# Shaping a minibinder for HypA

Our target was HypA, a hydrogenase maturation nickel metallochaperone from Alphaproteobacteria.

Target sequence: MHELSIASALFDIVSEQAKRFPGERVIGVTMSIGGVQALEPDAVRTCFTLLSEGSAIAGAELTIERRPIVVFCRRCEAEREADTNFACVTCGNYGVRLVGSQAMSVEKMTLRSRENTMDESHGR

Starting binder sequence: QRYEVDEEYAFALFRYFKENNITKEEAKKFFDKLLEERAKVTEENGEITIYFGKLPLQFVIMIKFLQ

Predicted complex (target, then binder):
Amino acid sequence: MHELSIASALFDIVSEQAKRFPGERVIGVTMSIGGVQALEPDAVRTCFTLLSEGSAIAGAELTIERRPIVVFCRRCEAEREADTNFACVTCGNYGVRLVGSQAMSVEKMTLRSRENTMDESHGR
Amino acid sequence: QRYEVDEEYAFALFRYFKENNITKEEAKKFFDKLLEERAKVTEENGEITIYFGKLPLQFVIMIKFLQ
């Protein structure tokens, strides 16, 4: 999945939801990816920044969280976390099967009022 | 719970849209309404947070392939 397509989809969701709060600006966006999903975070951030220019989303921080790798460990006979070598972190066994979604998901967005302008003096 | 939008659910909805000649714009409006119903909004310390419940980006991308 191309990073531009991901950033575009994220921008579409975030921009539509921002319309519900017209006096607010978007300060943060969080998405998640599956533990083994290949994605270049800096490329996604760059595309998102460019798409956001001149909008209520401009300057928002994009956080990309990687979910733990979850496997069914045949030795433990249970779902466990695995390390990046696909070893069960509980017992060290490699007899595991990958479980859980590798989807890219939107988790949340945060908005703040622009009315929180500075009241500090411009002391010169 | 079983409310996670997964790949199978996204494909089923996309097929429904194609079979019923739903336009891109109609599908987008349906998706935006689904988002509003699913999202939870909180306000703390002057900040508004919208929680989307792990909404798959795959679905938004697939809508772009409707006619």

Every structure and outcome here was predicted by computer, and none was confirmed by experiment.

## 1. Positions 31, 47, 50 and 54

In the model, changing the binder's Phe31 to Asp, Glu47 to Arg, Ile50 to Tyr and Lys54 to Ile appeared to weaken binding. Asp31 gave up a hydrophobic contact with target Ile13, and Arg47 replaced a salt bridge to target Arg112 with two neighboring positive charges. Tyr50 gained a hydrogen bond to target Gln17 but stopped packing against Leu111. Any of those losses could have mattered.

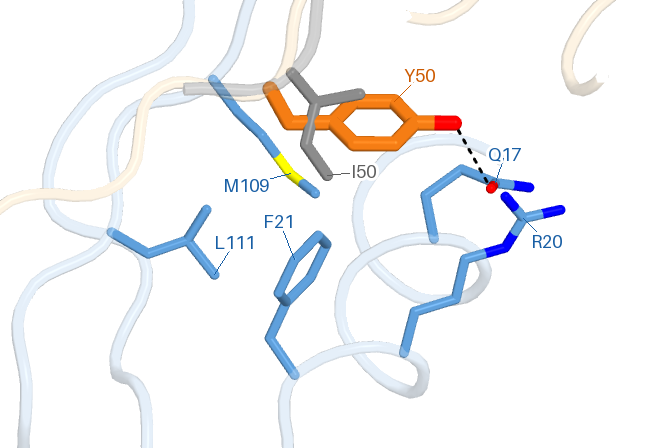
Ile50 to Tyr near target Gln17, Phe21, Met109 and Leu111, with the old side chain gray, the new one orange and target residues blue. Here and below, any dashes link polar atoms that lie close in one sampled model; the text counts only contacts that most of the models share.

## 2. Positions 31, 46, 55 and 61

When we introduced Phe31 to Met, Gly46 to Trp, Leu55 to Asn and Ile61 to Gln, we saw far looser predicted binding. The model could not place the binder reliably, so we can only reason from the old contacts. Phe31 and Ile61 had rested on the target's helix, and the loop at Gly46 may have had no room for tryptophan.

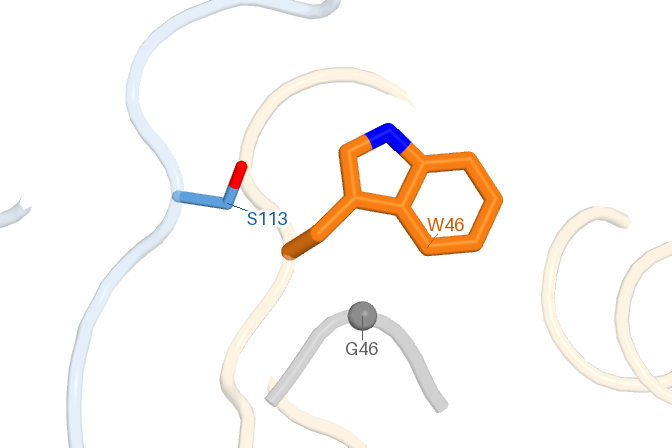
Gly46 to Trp near target Ser113.

## 3. Positions 36, 48, 55 and 57

Changing Glu36 to Gly, Ile48 to Leu, Leu55 to Ile and Leu57 to Arg seemed to hurt predicted binding badly, again leaving the complex uncertain. My main suspect is Arg57. The leucine had nestled among target Ala9, Leu10, Met104 and Val106, a greasy place to bury a charge.

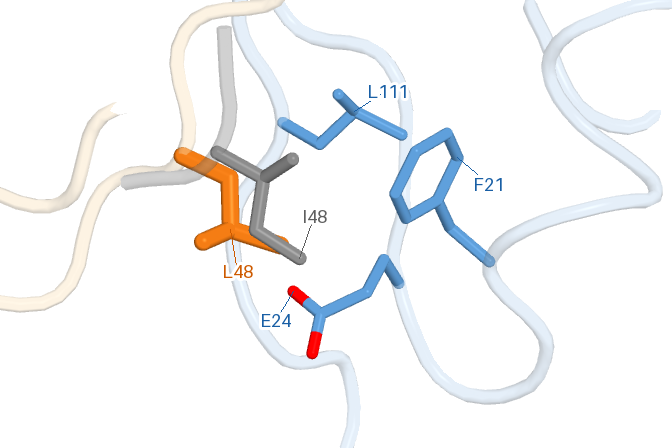
Ile48 to Leu near target Phe21, Glu24 and Leu111.

## 4. Positions 36, 47 and 61

Glu36 to Gln, Glu47 to Gln and Ile61 to Ser left the modelled binding about the same. Gln36 still lay against target Arg20. Gln47 touched target Arg112 without a salt bridge, and Ser61 lost most of its contact with the target's helix. Apparently neither that bridge nor the bulk at 61 was essential.

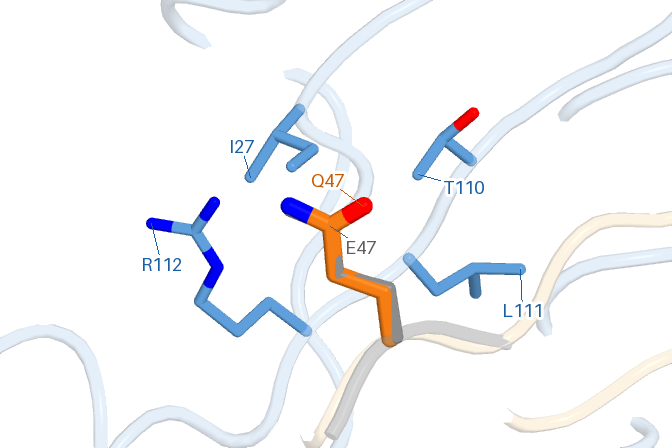
Glu47 to Gln near target Ile27, Thr110 and Arg112.

## 5. Positions 32, 47, 56 and 57

With Asp32 to Met, Glu47 to Asp, Pro56 to Ile and Leu57 to Val, predicted binding held steady. Met32 removed a negative charge beside target Glu16, and Ile56 reached target Ala103. The smaller Val57 traded contacts with target Ala9, Leu10 and Val106 for Ile6 and Ser105. Gains and losses may have cancelled.

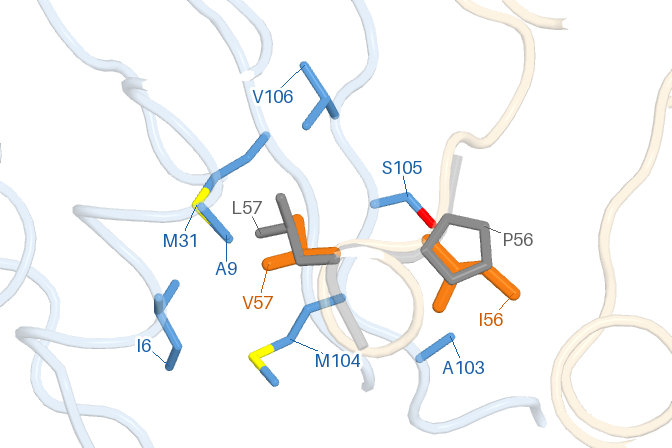
Leu57 to Val and Pro56 to Ile near target Ile6, Ala103 and Met104.

## 6. Positions 36, 48 and 57

Changing Glu36 to Asp, Ile48 to Ala and Leu57 to Phe seemed to hurt predicted binding. Notice that Asp36 gained a salt bridge to target Arg20, and Phe57 reached further, to target Ile6 and Met31. Ala48, however, lost its packing against target Glu24 and Leu111. That gap, or crowding by the new ring, may have outweighed the gains.

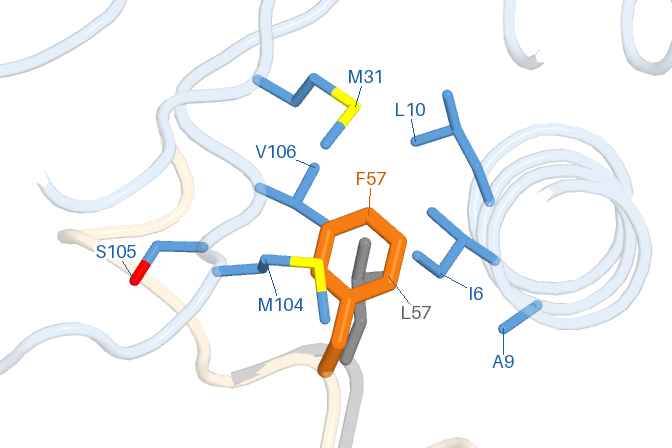
Leu57 to Phe among target Ile6, Leu10, Met31 and Val106.

## 7. Positions 31, 47, 48 and 56

In the model, Phe31 to Ile, Glu47 to Leu, Ile48 to Phe and Pro56 to Ala appeared to leave binding no better or worse. Ile31 only grazed target Ile13, and Leu47 could form no salt bridge. Phe48 lost target Phe21 but still covered Leu111, suggesting that another large hydrophobic residue could serve there.

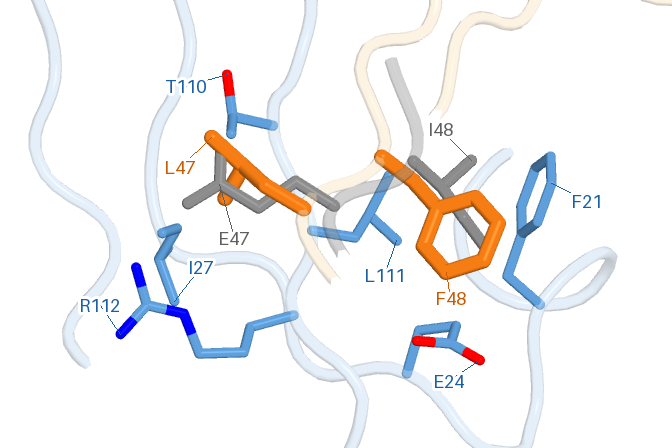
Ile48 to Phe and Glu47 to Leu near target Phe21, Thr110 and Leu111.

## 8. Position 47

When we introduced Glu47 to Asp alone, predicted binding stayed level. The shorter acid kept its bridge to target Arg112 but no longer reached Ile27. The bridge from binder Lys28 to target Glu16 also disappeared, at no evident cost.

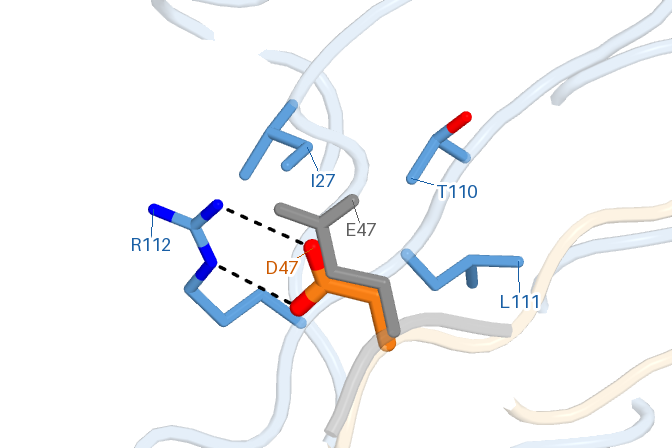
Glu47 to Asp near target Ile27 and Arg112.

## 9. Positions 28, 46 and 48

Changing Lys28 to Asp, Gly46 to Trp and Ile48 to Gly seemed to hurt predicted binding severely, and no dependable arrangement emerged. Asp28 could have repelled target Glu16, while Gly48 removed a packing side chain and may have loosened the binder's strand. Trp46 had also appeared in variant 2, but was never tested alone.

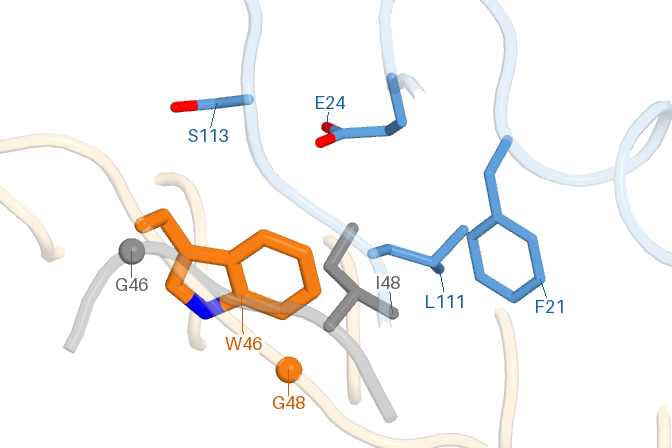
Ile48 to Gly and Gly46 to Trp near target Phe21, Leu111 and Ser113.

## 10. Positions 49, 54 and 58

In the model, Thr49 to Val, Lys54 to Arg and Gln58 to Glu appeared to improve binding. Lys54 and Gln58 had scarcely met the target. Now Arg54 formed a salt bridge with target Glu107, despite the positive Arg67 nearby, and Glu58 hydrogen-bonded to the backbone of target Met104. Val49 kept the contact with target Lys108. The new polar links offered a plausible explanation, and all three changes were carried forward.

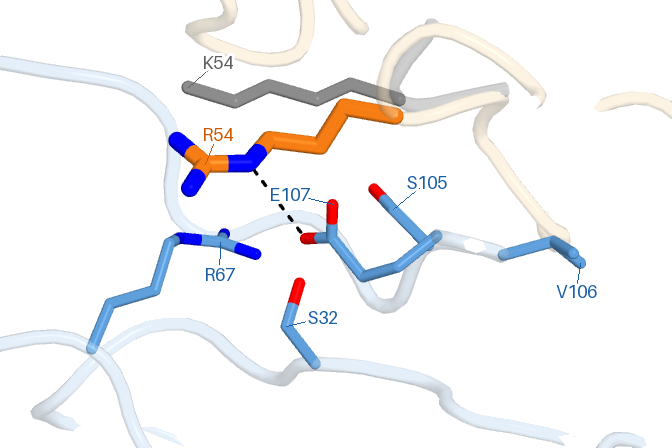
Lys54 to Arg near target Arg67, Ser105 and Glu107.

## 11. Position 51

When we changed Tyr51 to Asp, we saw tighter predicted binding than with variant 10, and this became the best design so far. Tyrosine had leaned on target Lys108, whereas aspartate hardly touched it, and binder Val49 lost that contact too. The contacts did not explain the gain, though longer-range attraction to the lysine was possible.

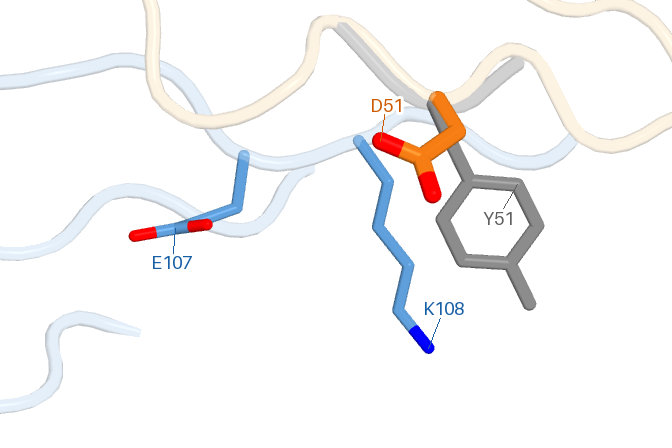
Tyr51 to Asp near target Glu107 and Lys108.

## 12. Position 47

Tried on this new background, Glu47 to Asp seemed to do nothing for predicted binding. Once again it kept the bridge to target Arg112 and let go of Ile27, so the acid's length appeared to matter little.

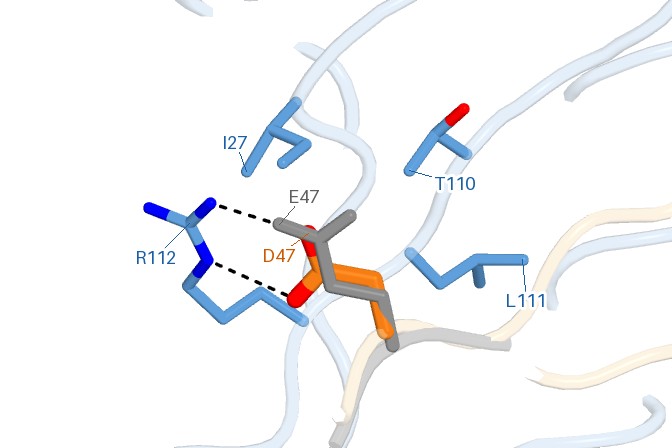
Glu47 to Asp near target Ile27, Thr110 and Arg112.

## 13. Positions 7, 47, 48 and 56

In the model, Glu7 to Ala, Glu47 to His, Ile48 to Lys and Pro56 to Met appeared to leave the binder far worse at binding. Glu7 had been hydrogen-bonding to the target's loop from Ser101 to Ala103, and alanine lost that hold. Lys48 kept its neighbors but brought a charge beside target Phe21 and Leu111. Both seemed likelier causes than His47's missing salt bridge, which earlier variants had done without.

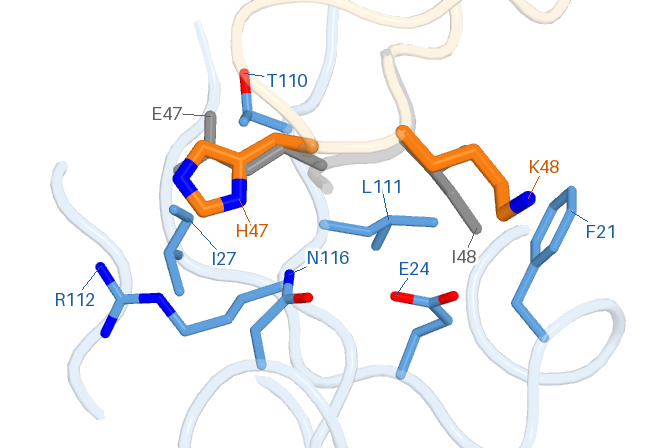
Ile48 to Lys and Glu47 to His near target Phe21, Leu111 and Arg112.

## 14. Positions 51, 57 and 64

With Asp51 to Glu, Leu57 to Val and Lys64 to His, we saw much looser predicted binding. His64 lost both a hydrogen bond to target Ser8 and a salt bridge to Asp12. Val57 withdrew from much of its pocket, while Glu51 stayed at the fringe. Since variant 5 had tolerated Val57, I lean toward the lost lysine as the cause, though it was not isolated.

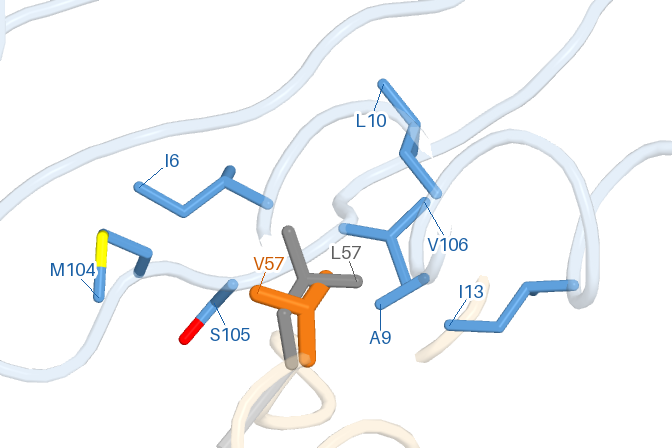
Leu57 to Val near target Leu10, Ile13, Met104 and Val106.

## 15. Positions 53, 54 and 58

Changing Gly53 to Asn, Arg54 to Met and Glu58 to Asp seemed to hurt predicted binding. Asp58 kept its hydrogen bond to the target's backbone, but Met54 could not bridge to target Glu107. Binder Glu7 also lost part of its grip on the target's loop. Either loss could have contributed, as could giving up a flexible glycine.

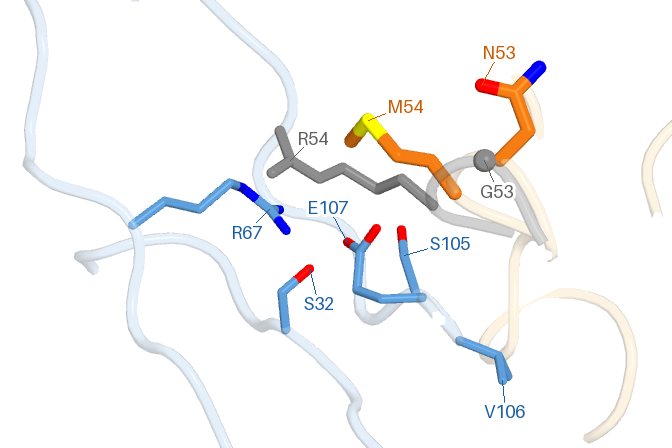
Arg54 to Met and Gly53 to Asn near target Arg67 and Glu107.

## 16. Positions 3, 47, 55 and 56

In the model, Tyr3 to Phe, Glu47 to Asp, Leu55 to Ile and Pro56 to Ala appeared to strengthen binding, and all four were carried forward. Ile55 kept its backbone hydrogen bond to target Val106 and added packing against it. Elsewhere, binder Arg2 bridged to target Glu107 and binder Leu57 reached target Ile6. Phe3 and Ala56 made little or no contact, and Asp47 alone had twice been neutral, so the gain may have come from a subtly reseated loop.

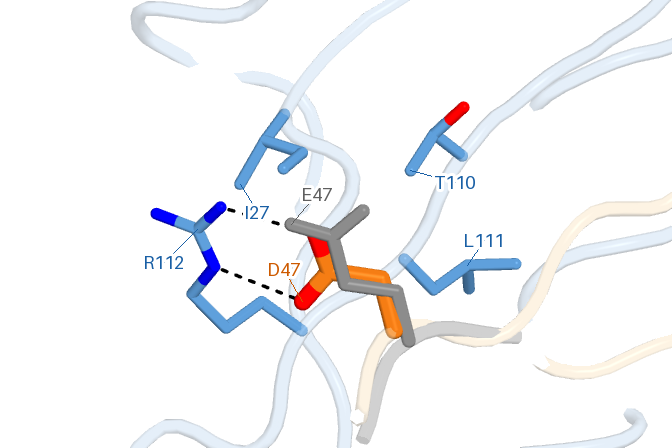
Glu47 to Asp near target Thr110 and Arg112.

## 17. Positions 6, 35, 36 and 51

When we introduced Asp6 to Ser, Leu35 to Thr, Glu36 to Gln and Asp51 to Val, predicted binding was far looser than with variant 16. Thr35 and Gln36 still touched target Gln17 and Arg20, and positions 6 and 51 had been marginal contacts. Yet binder Arg2 lost its bridge, and Glu7 and Ile55 lost packing. Removing three acids may have shifted the fit indirectly.

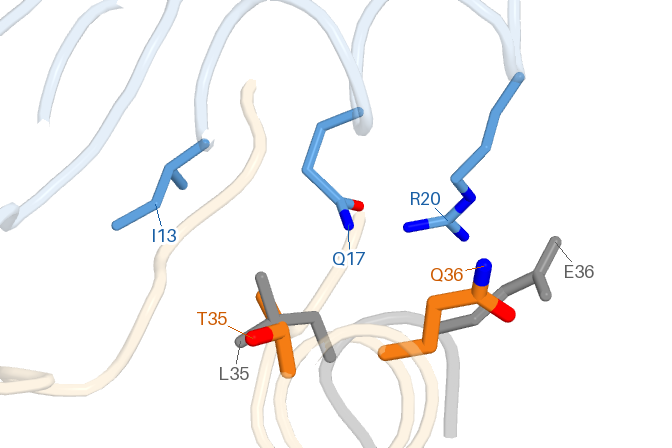
Glu36 to Gln and Leu35 to Thr near target Ile13, Gln17 and Arg20.

## What HypA appeared to want

Variant 16 was the best overall, with a confidently modelled interface and far better predicted binding than the start.

Final binder sequence: QRFEVDEEYAFALFRYFKENNITKEEAKKFFDKLLEERAKVTEENGDIVIDFGRIALEFVIMIKFLQ

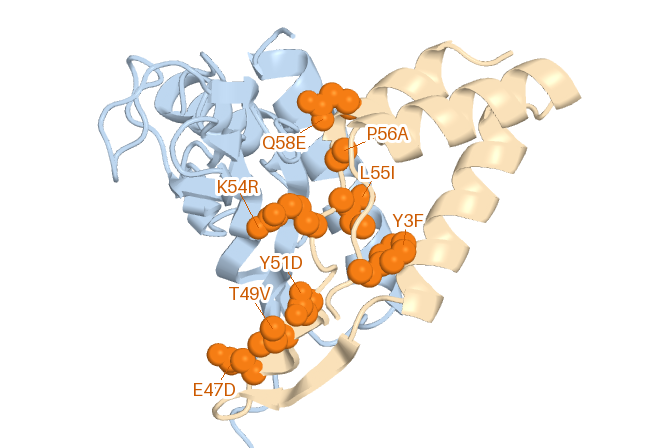
The final complex, with the target pale blue, the binder pale orange and side chains that differ from the start as orange spheres.

The predictions favored a binder whose backbone, at positions 48, 50, 52, 55 and 57, hydrogen-bonded along the target's strand from Leu111 to Met104. Hydrophobic side chains filled in beside that seam: Ile48 and Ile50 against target Phe21 and Leu111, Phe52 against target Ile13 and Met109, Ile55 against target Val106, and Leu57 in the pocket by target Leu10.

Around this core, they favored well-placed polar partners: Arg2 and Arg54 for target Glu107, Glu7 and Glu58 for the target's stretch from Ser101 to Met104, and Lys64 for target Ser8 and Asp12. Aspartate in place of Tyr51 was the only gain traced to a single change, while position 47 accepted acidic or neutral residues.

The predictions disfavored variants with a positive charge at 47, 48 or 57, a tiny residue at 48, tryptophan at 46, or the loss of Glu7, Arg54 or Lys64. Those changes all came in groups, so each warning remains an inference.